User: What surface does this minibinder cover? The target is a response regulator transcription factor from Oxalobacteraceae.

Target: MSHEQGRPLNHPLSPPLQVFLIEDSSLVRELVIESFADIPGITLIGHADSEDEAFDQLERQRCDILILDIQLRQGNGINLLRRLGSQPQQNKQIRIIFSNNVSKGYHRLAGQLGVQYFFDKTSEFTDMRELLEQLGNGTVPSRSPKAD

Starting binder: MKLTKKELRRRVRKILKEMSEKNPGFEDEMAELAKNLDLDQFMVVFQVIEEQYKKIKGEIADEKSEEKLAYIERLLKIVRKAFEEKLARERRAR

Model: It covers two helices of the target, around L27 and F125, and the neighbouring strands and loops. All structures and binding outcomes here are computed by a prediction model, not measured.

User: Each variant modifies the template, meaning the best binder so far. What about D to H at position 40, E to R at 84 and L to V at 87?

Model: Binder D40, in helix 3, hydrogen-bonds to target F125 and T126; in helix 4, E84 and L87 lie by target E34. Predicted binding is reduced. H40 keeps backbone hydrogen bonds and R84 gains a salt bridge to E34, but V87 loses contact and binder K5 loses its bridge to target D120, perhaps outweighing that gain.

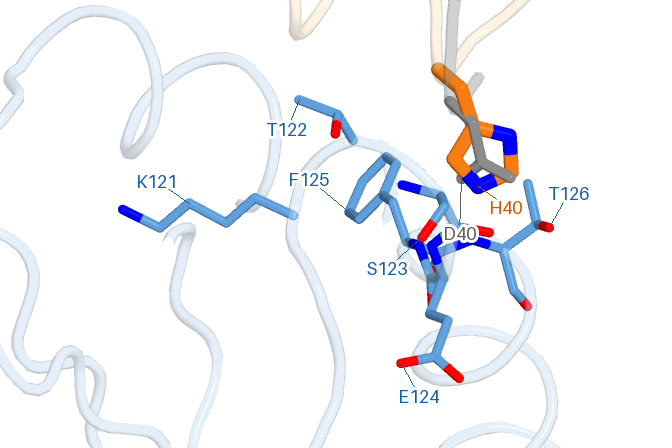
D to H at position 40 near target T122 to T126, with the old side chain gray, the new orange and target residues blue. Only one of the repeated predictions is pictured each time, with dashes for its possible hydrogen bonds; some don't hold up in repeat predictions, and the text doesn't count them.

User: K to Q at position 5, L to R at 39 and F to M at 83?

Model: K5, in helix 1, pairs with target D120, while L39 touches target F125 and F83 touches L31 and E34. Predicted binding is sharply reduced, with no reliable placement of the binder. A charge against F125 may be costly, but no replacement is isolated.

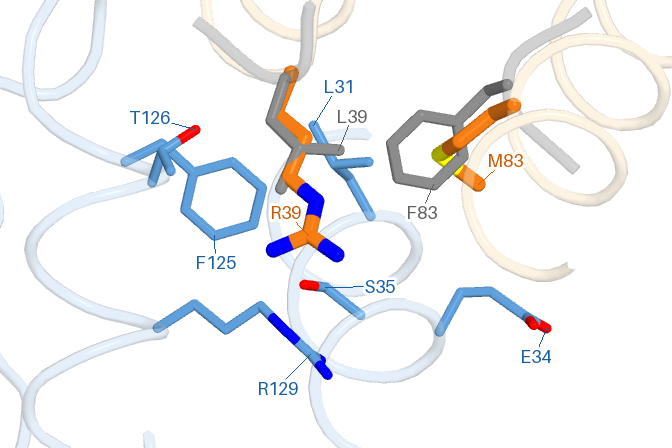
L to R at position 39 and F to M at 83, with target L31, E34 and F125.

User: K to V at position 5, F to L at 46 and E to A at 50?

Model: Besides K5's salt bridge, this involves F46, against target L27 and L31, and E50, hydrogen-bonded to target S25. Predicted binding is essentially unchanged, so the template stays. V5 and A50 only graze the target while L46 keeps L31, suggesting those polar links are dispensable here.

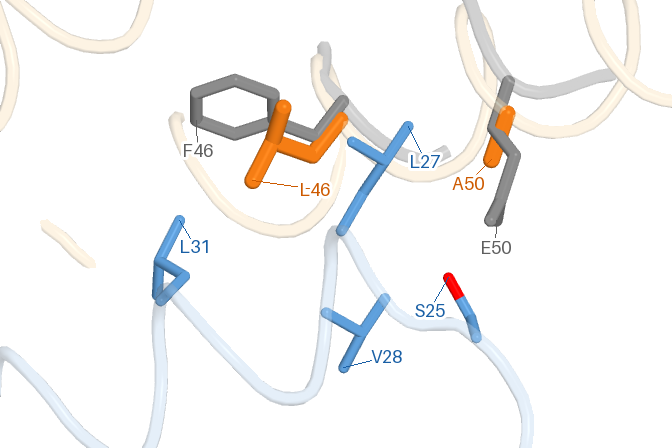
F to L at position 46 and E to A at 50, with target S25, L27 and L31.

User: R to W at position 9, F to Y at 46 and R to L at 91?

Model: R9 skims target T122, F46 covers L27 and L31, and R91 pairs with target D38. The variant has greatly reduced predicted binding. W9 makes no lasting contact, Y46 keeps both leucines and L91 cannot form the salt bridge. That loss, or a hydroxyl among leucines, may be responsible.

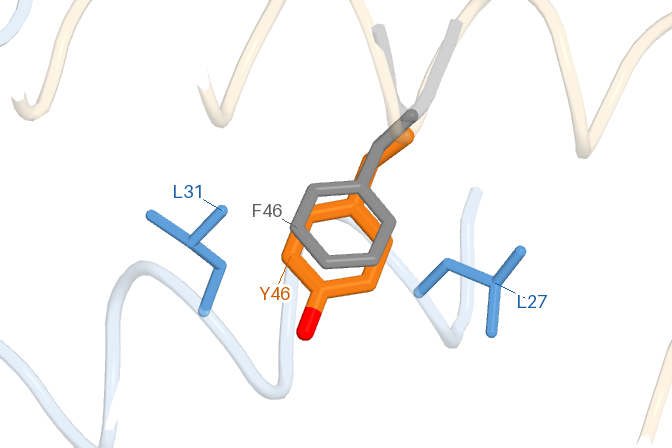
F to Y at position 46, with target L27 and L31.

User: F to N at position 46 and Q to G at 47?

Model: F46 rests on those target leucines, and Q47 hydrogen-bonds to target N100. Predicted binding is strongly reduced. The binder shifts, N46 merely brushes V28, and G47 reaches N100 through its backbone. Losing the hydrophobic cover at 46 is a likely cause.

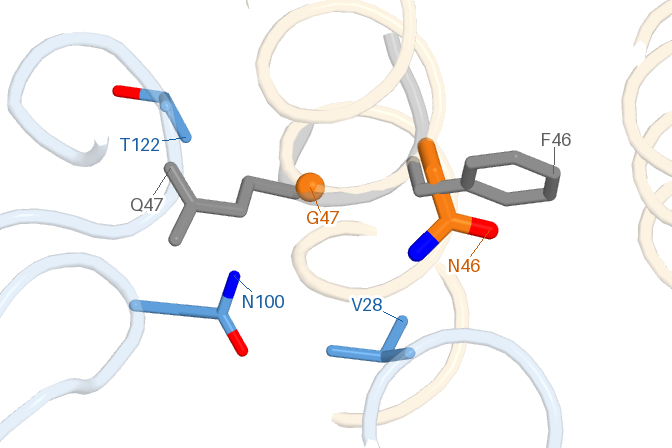
F to N at position 46 and Q to G at 47, with target V28 and N100 and the old binder laid onto the new pose.

User: K to R at position 54 and L to F at 76?

Model: K54, in helix 3, has no stable contact; L76, in helix 4, touches target L27. Here predicted binding is much reduced. R54 pairs with target D24 but approaches positively charged R73, and F76 still meets L27. Repulsion or the bulkier ring could be at fault.

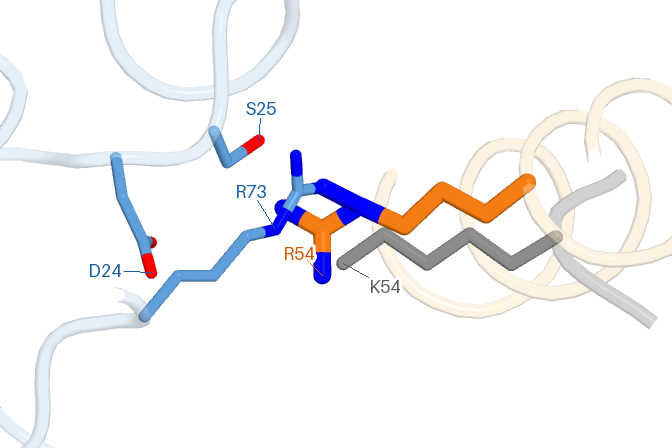
K to R at position 54, with target D24 and R73.

User: D to E at position 40 and E to A at 50?

Model: D40 bonds to the backbone of target F125 and T126, and E50 to S25. Predicted binding is markedly reduced. E40 keeps its hydrogen bonds and A50 touches L27, but binder M43 and L87 lose contacts. Since A50 was tolerated earlier, the longer acid may be displacing the binder.

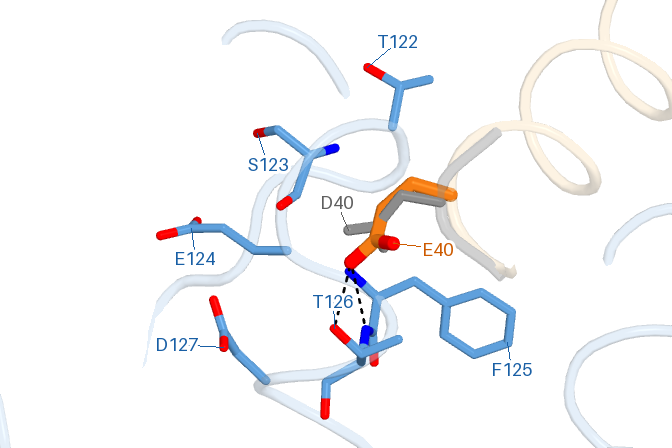
D to E at position 40, with target T122, F125 and T126.

User: M to F at position 43 and E to A at 50?

Model: M43, in helix 3, nestles among target V28, L31, F98, K121, T122 and F125; E50 holds S25. The pair leaves predicted binding greatly reduced. F43 gains V32 but drops K121 and T122, and A50 loses contact. Either replacement, or their combination, could be responsible.

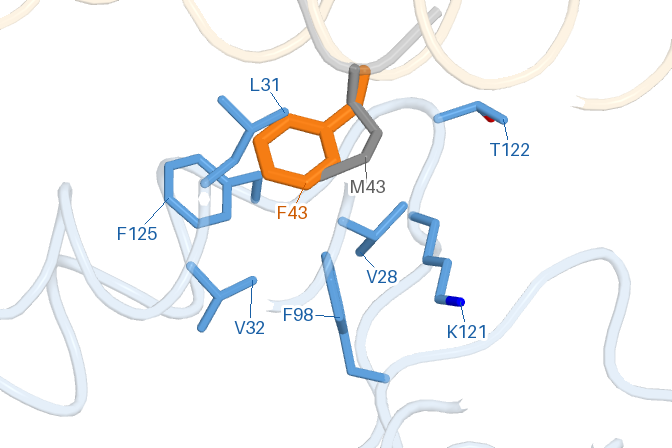
M to F at position 43, with target V28, V32, F98 and F125.

User: L to K at position 39 and M to G at 43?

Model: Both original side chains touch target F125, with M43 filling the adjoining pocket. Predicted binding is severely reduced, and no dependable pose emerges. Glycine would leave that hydrophobic pocket empty, and lysine would bring a charge to its rim.

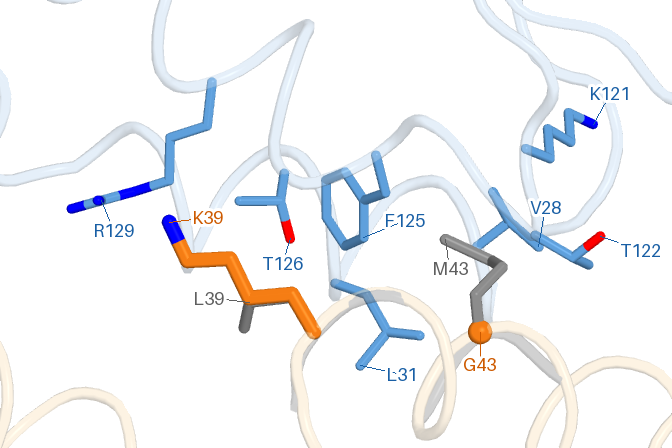
L to K at position 39 and M to G at 43, laid onto the template's pose, with target V28, L31 and F125.

User: S to A at position 20, M to F at 43 and E to L at 84?

Model: S20, in helix 1, is off the interface, M43 occupies the pocket, and E84 faces target E34, another acid. Predicted binding is improved, and all three replacements enter the template. A20 remains out of contact, F43 meets V32, F98 and F125, and L84 lies against L31 and E34. Trading repulsion for packing plausibly helps, and F43 appears acceptable with E50 present.

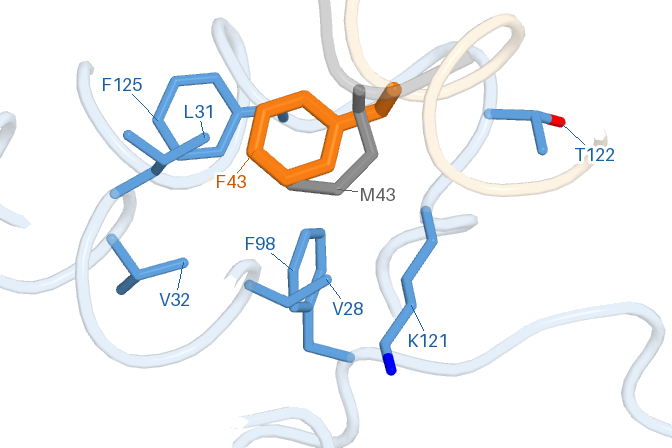
M to F at position 43, with target V32, F98 and F125.

User: V to R at position 44 and R to Y at 80?

Model: V44 touches target T122; R80, in helix 4, lies on target L27 and pairs with E30. This gives heavily reduced predicted binding. R44 still touches T122, while Y80 meets E30 and L31 without the salt bridge. That loss, or crowding at 44, may explain it.

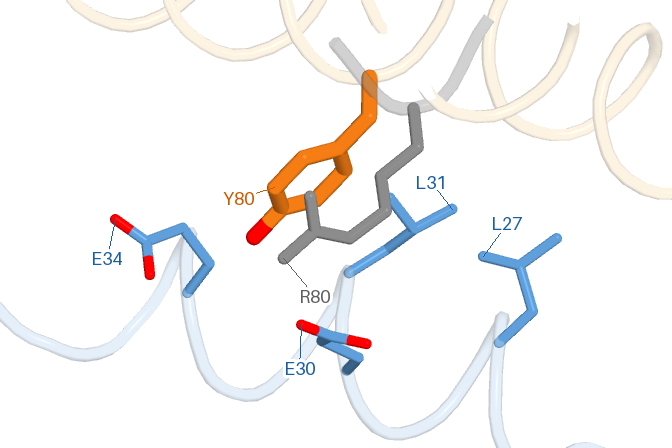
R to Y at position 80, with target L27, E30 and L31.

User: D to S at position 40, F to M at 43 and F to G at 83?

Model: D40 bonds to target F125 and T126, F43 fills the pocket, and F83 now spans L31 and F125. Predicted binding is reduced. S40 loses T126, M43 reaches neither V32 nor F98, and G83 hardly meets L31. Thinner packing and fewer hydrogen bonds may both contribute.

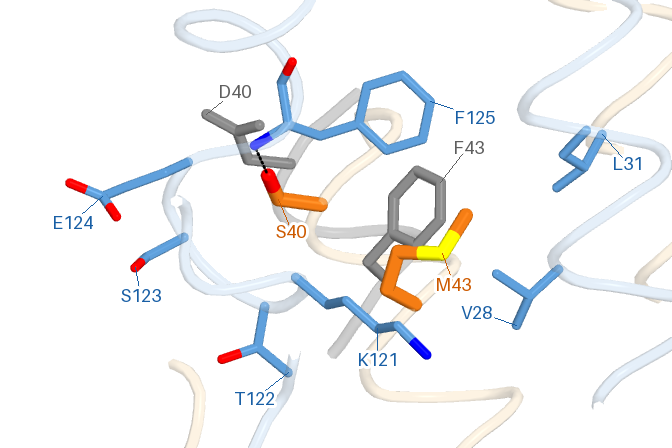
D to S at position 40 and F to M at 43, with target V28, T122 and F125.

User: Q to G at position 47 and L to Q at 76?

Model: Q47 bonds to target N100, and L76 touches L27. With predicted binding about unchanged, the template is kept. G47 loses contact, while Q76 still reaches L27. The N100 bond seems optional, pointing to N46 as the earlier problem when it accompanied G47.

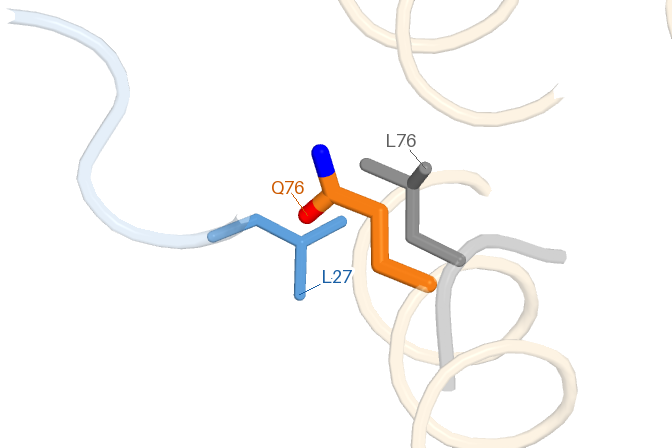
L to Q at position 76, with target L27.

User: K to R at position 54 and E to M at 59?

Model: Neither K54 nor E59, in a binder loop, steadily touches the target. The result is improved predicted binding, and both replacements join the template. The new residues make no steady contact either. Binder F43 gains target V28 and L87 regains E34, but the contacts offer no direct explanation.

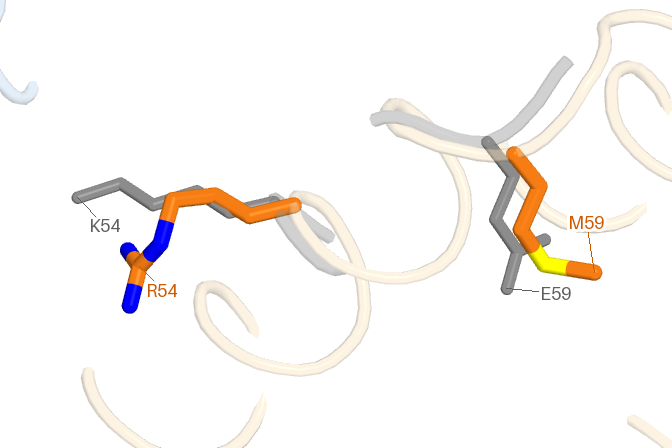
K to R at position 54 and E to M at 59, with no target residue close enough to draw.

User: E to A at position 50 and G to E at 58?

Model: E50 bonds to target S25; G58, ending helix 3, makes no contact. Predicted binding is substantially reduced. A50 touches L27 and E58 pairs with target R73, but binder L39 loses F125, while F46 and R80 lose L27. The new bridge may pull the binder away from its hydrophobic contacts.

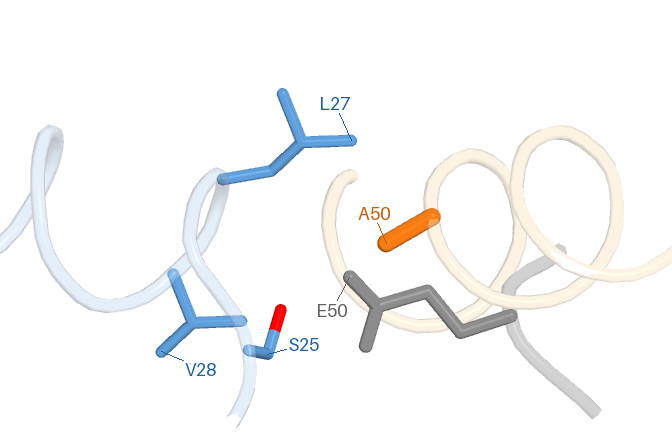
E to A at position 50, with target S25, L27 and V28.

User: Which design is best overall, and what does this target want?

Model: The best carries A20, F43, R54, M59 and L84, with a confidently modelled interface and predicted binding greatly improved over the start.

Final binder: MKLTKKELRRRVRKILKEMAEKNPGFEDEMAELAKNLDLDQFFVVFQVIEEQYRKIKGMIADEKSEEKLAYIERLLKIVRKAFLEKLARERRAR

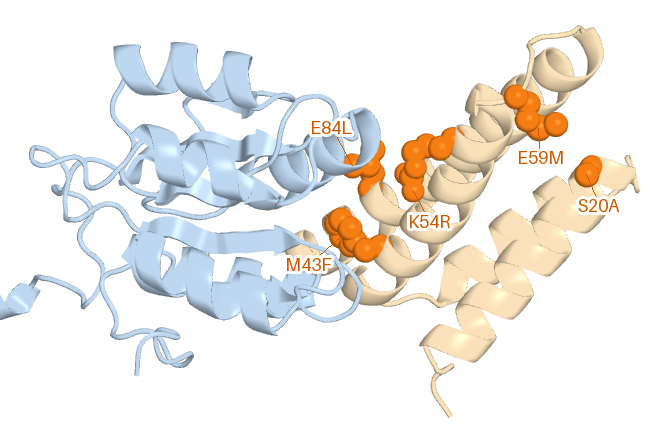
The final complex, with the target pale blue, the binder pale orange and side chains differing from the start as orange spheres.

The predictions favor a hydrophobic centre: binder F43 against target V28, V32, F98 and F125, flanked by L39, F46, F83, L84 and L87. Around it they favor the short acid D40 bonding to the backbone of target F125 and T126, R91 pairing with D38, and R80 beside E30. E50 is worth keeping, since most variants without it fare poorly, whereas K5, Q47 and L76 look more tolerant.

They argue against charges at 39, glycine at 43 or 83, polar groups at 46, and salt bridges gained at the expense of packing. Because the replacements come in groups, these preferences remain inferences.